The site on this Pseudomonas TnsD family Tn7-like transposition protein poses a mixed chemical problem. Aliphatic and aromatic side chains lie among arginines and acidic residues, across helices and loops, so a binder has to cover nonpolar surface while accommodating the charges beside it. All structures and binding effects described here are computed, and none has been measured.

Target sequence: MWLYRNDPQWLKARLGKTPGRKEHRRPDNPFAELDSFLAEKIVVCASSIRSRPGKPVRVCKTRIGRELDALSRFEKQLDRLPMCAQALDAVCESVEDFHRRRLAWATEKLVGLKLPFSRSALYRIASIRPPIPGDNE

Starting minibinder, 66 residues: NHNHHERRRMLRFLLEAVPILVAAFMRNGMSKEEALEEAREKTRKLDDDPEIVEMIIERAERILFG

In silico complex, binder last:
């Protein structure tokens, strides 16, 4: 679907004059149809990112927005897109889950390359910062 | 030498990483027993307390094999 616009007034006048058809073809809520369609694309996009070979990238609103060419909508119009908001909340990774995926990938790489197992090397391969050394007392 | 903050940081890391390490060894051709033993040897190099090492390995075994 290429169209992200409200129906133009000239289309309304044109469609309302067609004999034997409904006089008005405007959607009552154009954001509702867009919302549902885009929410499905969010879920598919997230699955695609997770299954991508190579260094994991975070499943997050910014990444999904860029890949769907919808970042402006997610940043400015999300309150009018409740199914998209729900889908994003359901699929987006916490920092902790993303780091876990990066560590899993980096560990596989370390084992496959027969590199020494070390904390600093693993975080370097994973390209993530180690947790700050603050403990529960 | 370690201080207690560095030891806690290393323990937290090993608890997270060692199950992943065991799984990676198995995907690279080791049996379950070989993967656990290799992971034990790698863990011993990072924590010298044998009770801690065995706790880490037993936990990894529970996570992966139930």
């Amino acid at each position: 679907m290429w169209l992200y616009r409200n129906d133009p007034q000239w289309l309304k006048a044109r469609l309302g004059k067609t004999p034997g058809r409904k006089e008005h073809r405007r959607p009552d809520n154009p954001f509702a149809e867009l919302d549902s369609f885009l929410a499905e694309k969010i879920v598919v996009c997230a699955s695609s990112i997770r299954s991508r070979p190579g260094k994991p990238v975070r499943v997050c609103k910014t990444r999904i927005g860029r890949e769907l060419d919808a970042l402006s909508r997610f940043e400015k119009q999300l309150d009018r897109l409740p199914m998209c908001a729900q889908a994003l909340d359901a699929v987006c990774e916490s920092v902790e889950d993303f780091h876990r995926r990066r560590l899993a990938w980096a560990t596989e790489k370390l084992v496959g390359l027969k590199l020494p197992f070390s904390r600093s090397a693993l975080y370097r391969i994973a390209s993530i910062r180690p947790p700050i050394p603050g403990d529960n007392e | 030498n370690h201080n207690h903050h560095e030891r806690r940081r290393m323990l937290r890391f090993l608890l997270e990483a060692v199950p992943i390490l065991v799984a990676a060894f198995m995907r690279n051709g080791m049996s379950k027993e070989e993967a656990l033993e290799e992971a034990r040897e790698k863990t011993r190099k990072l924590d010298d307390d044998p009770e801690i090492v065995e706790m880490i390995i037993e936990r990894a075994e529970r996570i992966l094999f139930g």

The binder engages mainly through its first helix. Its F13 lies against target F117, R119, L122 and Y123, while its A17, I20, L21 and A24 follow a strip formed by target F117, A104, T107, E108 and V111. Binder R12, E16 and R27 form salt bridges with target D135, R100 and E108, respectively. Each design is built from and compared with the current lead, initially this sequence.

The mutation E16→T is predicted to be neutral. Threonine gives up the salt bridge to target R100 and only grazes R100 and L103, while binder R9 and I20 gain contacts with target P133 and L103, respectively. The bridge appears dispensable, or its loss is offset. The starting design remains the current lead.

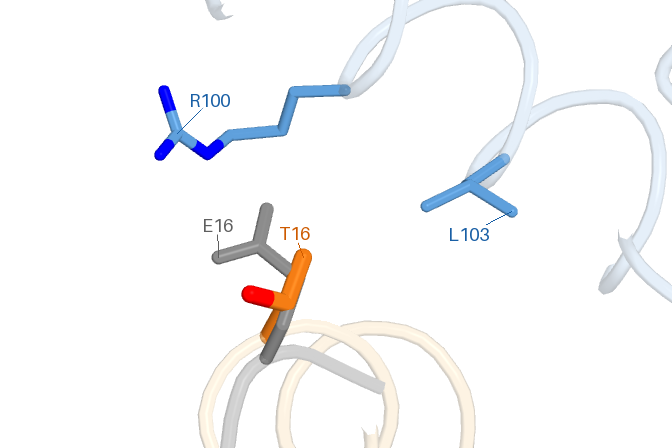
E16→T beside target R100 and L103, with the old side chain gray, the new one orange and target residues blue. Dashes in these pictures mark polar contacts in a single prediction; the text goes by what most predictions agree on, which may be fewer bonds.

With F13→M and I20→L, predicted affinity falls sharply. Methionine reaches the same target residues as the ring it replaces, and leucine keeps target A104 and T107 while adding L103. The contacts therefore do not explain the loss. A flexible chain may fill the space less well than an aromatic ring, but neither mutation is isolated, and neither is kept.

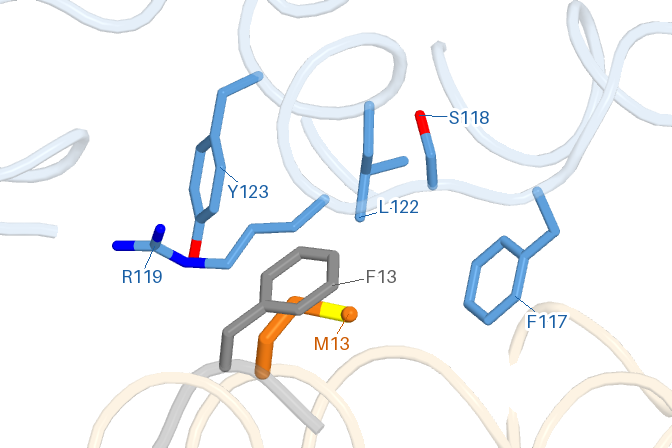
F13→M among target F117, R119, L122 and Y123.

The design carrying M10→L ranks worse and is set aside. Methionine brushes target R119, whereas leucine makes no lasting contact, although binder R9 gains target P133. The shorter reach of leucine may matter, but so faint a contact is weak evidence.

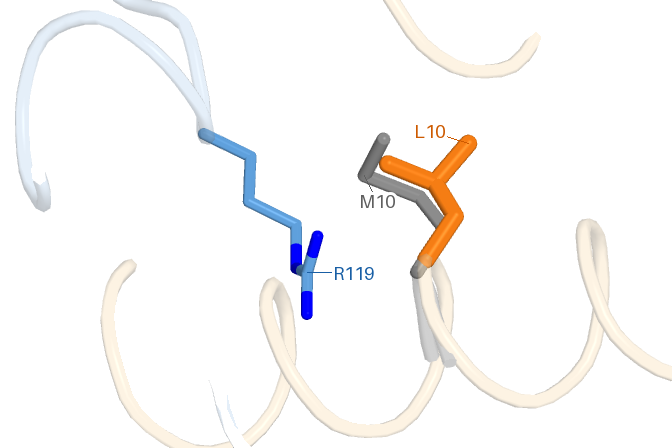
M10→L near target R119.

Together, E16→I and A23→V come out ahead in the prediction, and this design becomes the current lead. Isoleucine exchanges the salt bridge with target R100 for glancing contact with R100 and L103, and valine loses alanine's marginal contact with target E108. Removing a carboxylate near nonpolar surface may lower the cost of shedding water, yet threonine also removes it without benefit, so the source of the gain is unresolved.

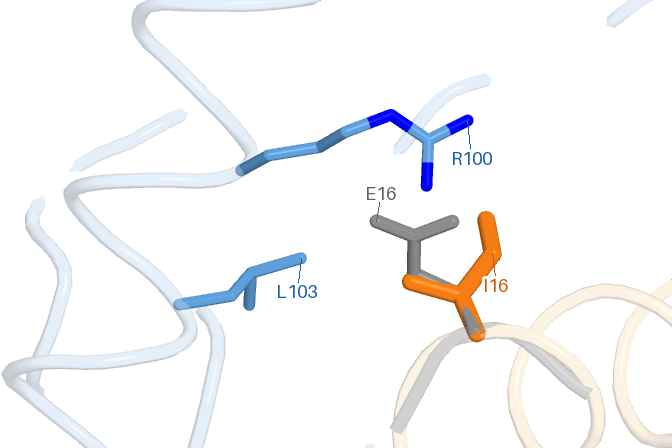
E16→I beside target R100 and L103.

N28→H is expected to enhance affinity and is carried forward. Both side chains rest against target V111, near the end of the binder's first helix. The imidazole ring may cover this valine more fully than the amide does, though the unchanged partner offers no clear explanation.

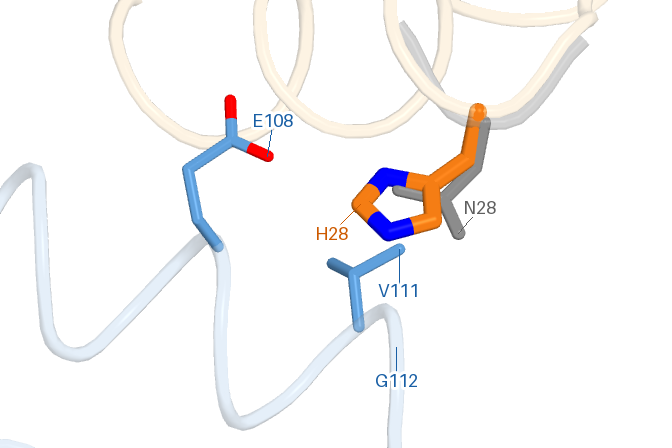
N28→H with target E108, V111 and G112.

Combining L14→F with A24→V ranks far worse, leaving the current lead unchanged. Phenylalanine loses the contact that leucine makes with target F117. Valine retains target T107, E108 and V111, but binder F13, A17 and L21 separate from target S118, F117 and T107, respectively. Extra bulk at position 24 may lever the helix away, although either mutation could contribute.

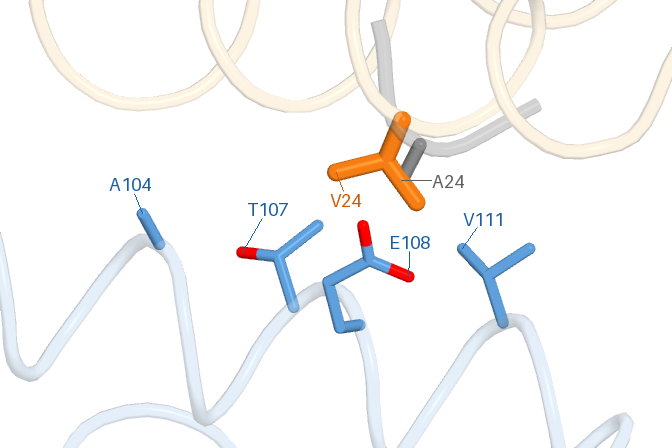
A24→V facing target A104, T107, E108 and V111.

The pair R9→F and L21→H is predicted to be strongly deleterious and is discarded. In the current lead, R9 touches the like-charged target R119, and L21 lies against target T107 and F117. The variant cannot be placed reliably, so its contacts are unknown. Any relief of charge repulsion may be outweighed by putting a polar ring at a nonpolar position.

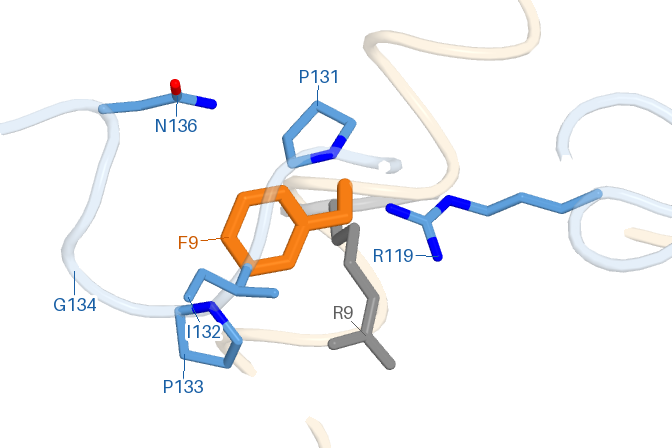
R9→F near target R119, P131 and P133.

L21→I alone comes out far behind in the prediction, so leucine stays. No dependable binding geometry emerges for the variant. Because the two side chains share size and hydrophobicity, shape is the likely issue: branching next to the backbone may spoil the fit against target T107 and F117, and it suits a helix less well.

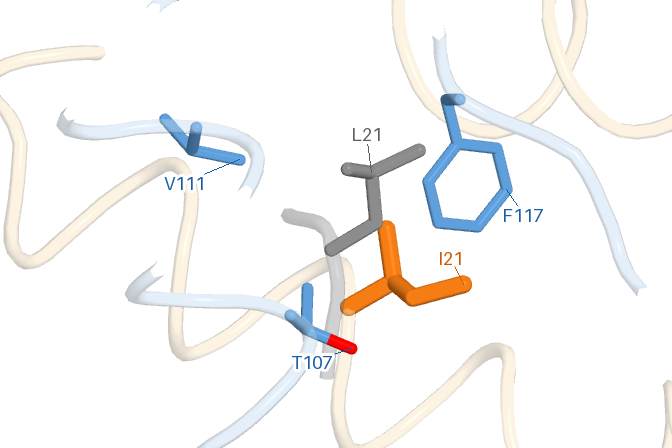
L21→I beside target T107, V111 and F117.

F13→L with A17→K is expected to reduce affinity greatly and is not retained. The design replaces the ring that spans target F117, R119, L122 and Y123 with a smaller side chain, and puts a long, charged one where alanine meets F117. The resulting arrangement is uncertain, but lost aromatic surface and a buried charge are both plausible costs.

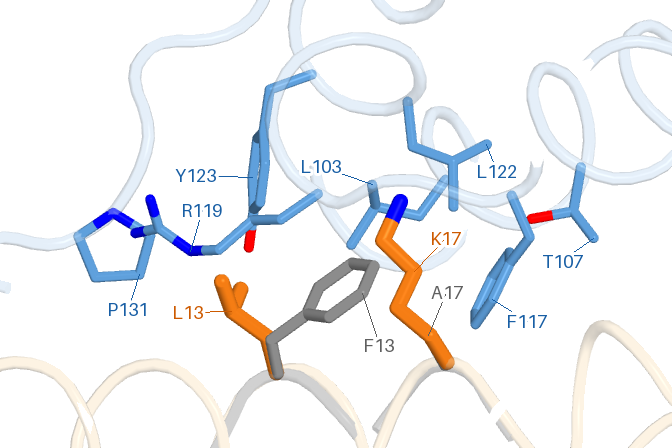
F13→L and A17→K laid onto the current lead's pose, with target L103, F117, L122 and Y123.

With A17→V and I20→F, predicted affinity rises, and both enter the current lead. Valine keeps target F117 and extends to L103 and L122, while phenylalanine keeps target A104 and T107 and adds R100 and L103. Binder H5 also gains target P133. Fuller nonpolar coverage around L103 appears to outweigh the loss of binder F13's contact with target S118 and of binder R27's salt bridge with target E108. The share owed to each mutation is unknown.

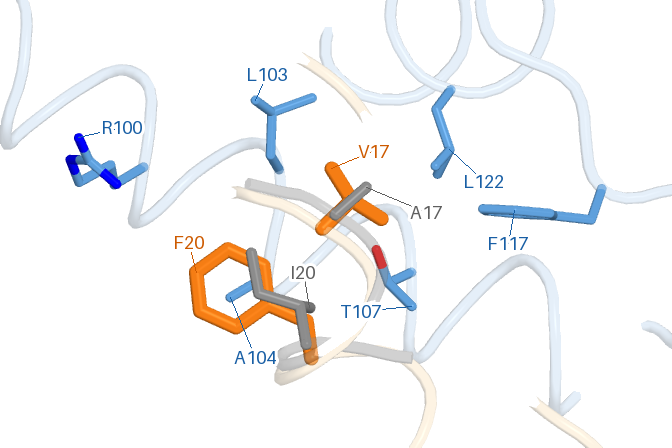
A17→V and I20→F with target R100, L103, A104, T107, F117 and L122.

A design with F20→M and L21→P ranks far worse and is dropped. It has no well-defined placement on the target. Methionine removes the ring lying across target R100, L103, A104 and T107, while proline replaces a sensitive leucine and, lacking a backbone amide hydrogen, probably distorts the binding helix.

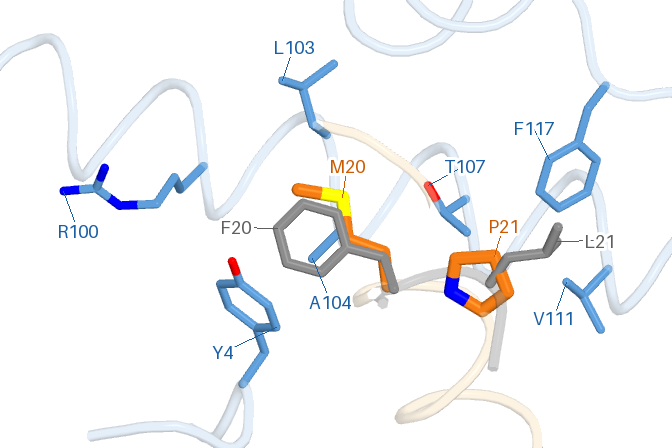
F20→M and L21→P near target R100, L103, T107 and F117.

R27→K leaves predicted affinity essentially unchanged, and arginine is kept. Lysine forms a salt bridge with target E108, which arginine only skims in the current lead. Meanwhile binder H28 loses the hydrogen bond it makes to E108 in that lead and gains contact with target G112. One polar interaction seems to be traded for another.

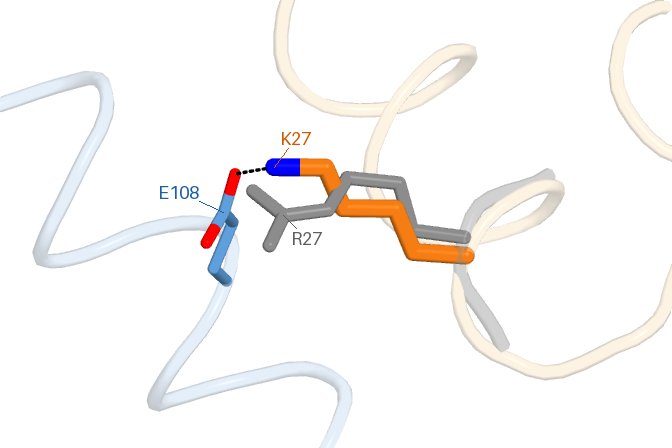
R27→K beside target E108.

The mutation R8→Q ranks about level with the current lead and is not adopted. Arginine has only fleeting contact with target E137, and glutamine has no consistent partner, suggesting that this peripheral charge contributes little.

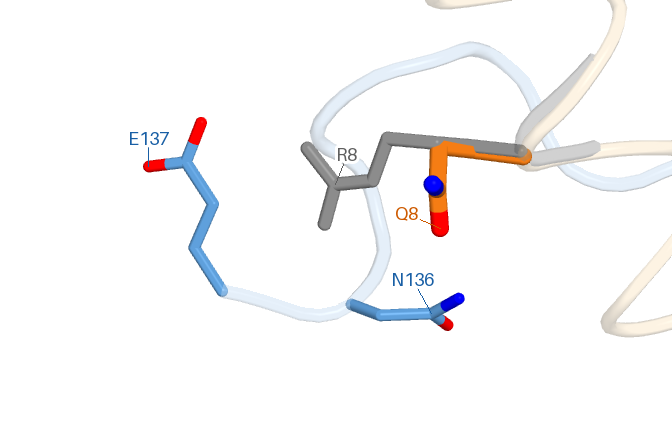
R8→Q near target N136 and E137.

With A24→R, predicted affinity falls steeply, so alanine remains. Its methyl group sits against target T107, E108 and V111, whereas the arginine variant yields no trustworthy model of the complex. Although E108 offers an opposite charge, there is probably too little room for so large a side chain.

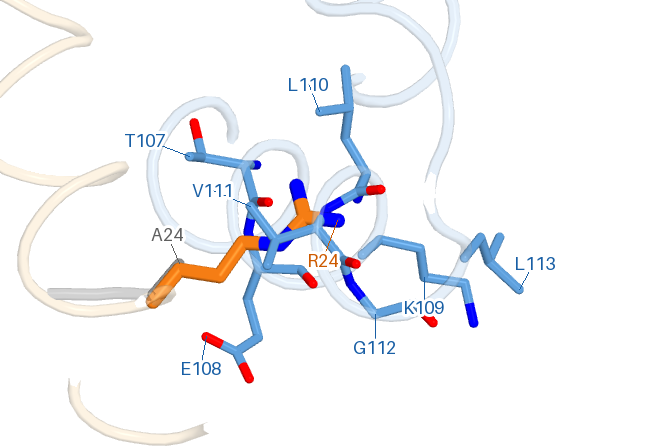
A24→R laid onto the current lead's pose, with target T107, E108 and V111.

L14→W together with H28→T comes out behind in the prediction, and neither is kept. Tryptophan preserves leucine's contact with target F117, but threonine loses the hydrogen bond to target E108 and scarcely reaches V111. Binder V17 also loses target L103, while binder R27 regains its bridge to E108. Thinner coverage of V111 and L103 may account for the decline.

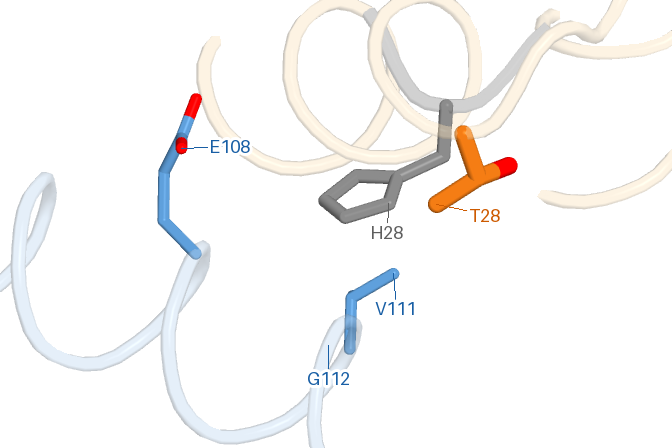
H28→T with target E108, V111 and G112.

The design pairing L21→K with A24→L ranks far worse, and the current lead stands. Its position on the target is too uncertain for new contacts to be assigned. Lysine brings a charge to where binder L21 meets target T107 and F117, and leucine adds bulk where binder A24 fits against target T107, E108 and V111. Either could disrupt the interface, in keeping with the single mutations at these two positions.

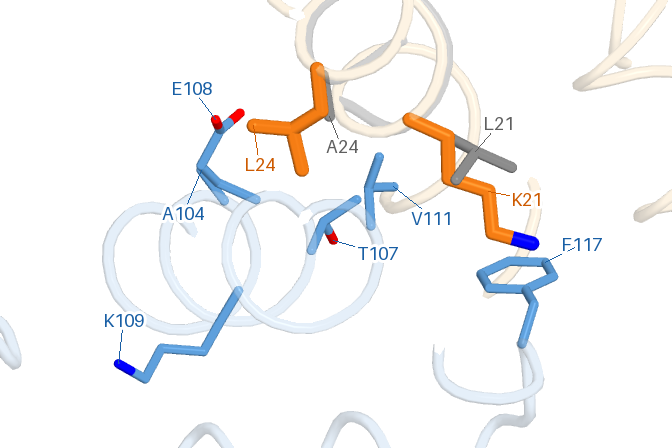
L21→K and A24→L laid onto the current lead's pose, with target T107, E108, V111 and F117.

V17→F and H28→L are jointly predicted to be highly deleterious and are rejected. Phenylalanine keeps valine's partners and adds target Y123, but binder F13 loses Y123 while gaining S118, and binder H5 and M10 lose target P133 and R119, respectively. Leucine still touches target V111 but cannot hydrogen-bond to E108, which pairs with binder R27 instead. Crowding between the two binder rings, the missing hydrogen bond, or both may be responsible.

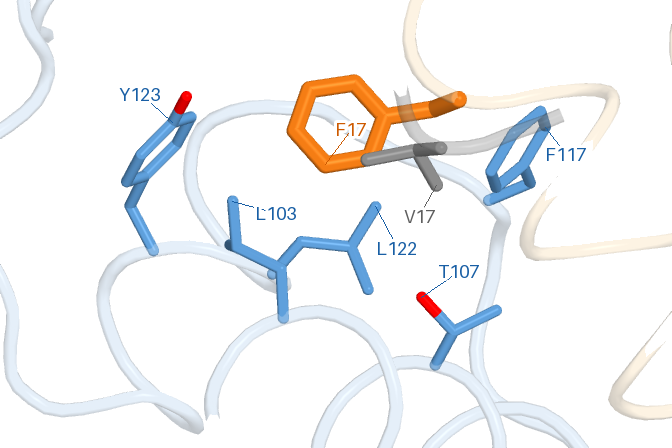
V17→F among target L103, T107, F117, L122 and Y123.

The best design overall carries E16→I, A17→V, I20→F, A23→V and N28→H. It ranks far better than the starting design, and its interface is predicted with confidence.

Final sequence: NHNHHERRRMLRFLLIVVPFLVVAFMRHGMSKEEALEEAREKTRKLDDDPEIVEMIIERAERILFG

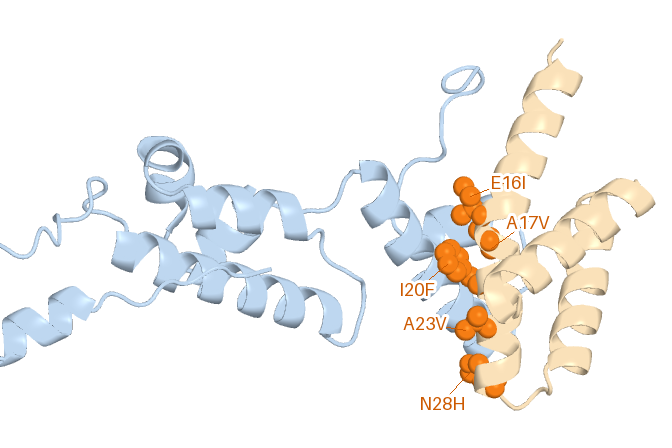
The final complex, with the target pale blue, the binder pale orange and side chains that differ from the start as orange spheres.

For this target, the predictions favor an unbroken helix with a closely fitted nonpolar face. Binder F13 supplies an aromatic ring against target F117, R119, L122 and Y123, while a medium-sized V17 and an aromatic F20 together cover target L103. Position 21 favors leucine even over its isomer, and position 24 favors a small alanine against target T107, E108 and V111. Histidine suits position 28, where it can both touch target V111 and hydrogen-bond to E108. Binder L14, with K42 and L46 from the second helix, completes the enclosure of target F117.

The charge changes at binder positions 8 and 16 and the restored salt bridge at 27 make little predicted difference on their own. The predictions argue against bulk at 24 and against replacing leucine at 21. On the less direct evidence of paired mutations, they also disfavor removing the ring at 13, placing a large or charged residue at 17, and introducing proline into the binding helix.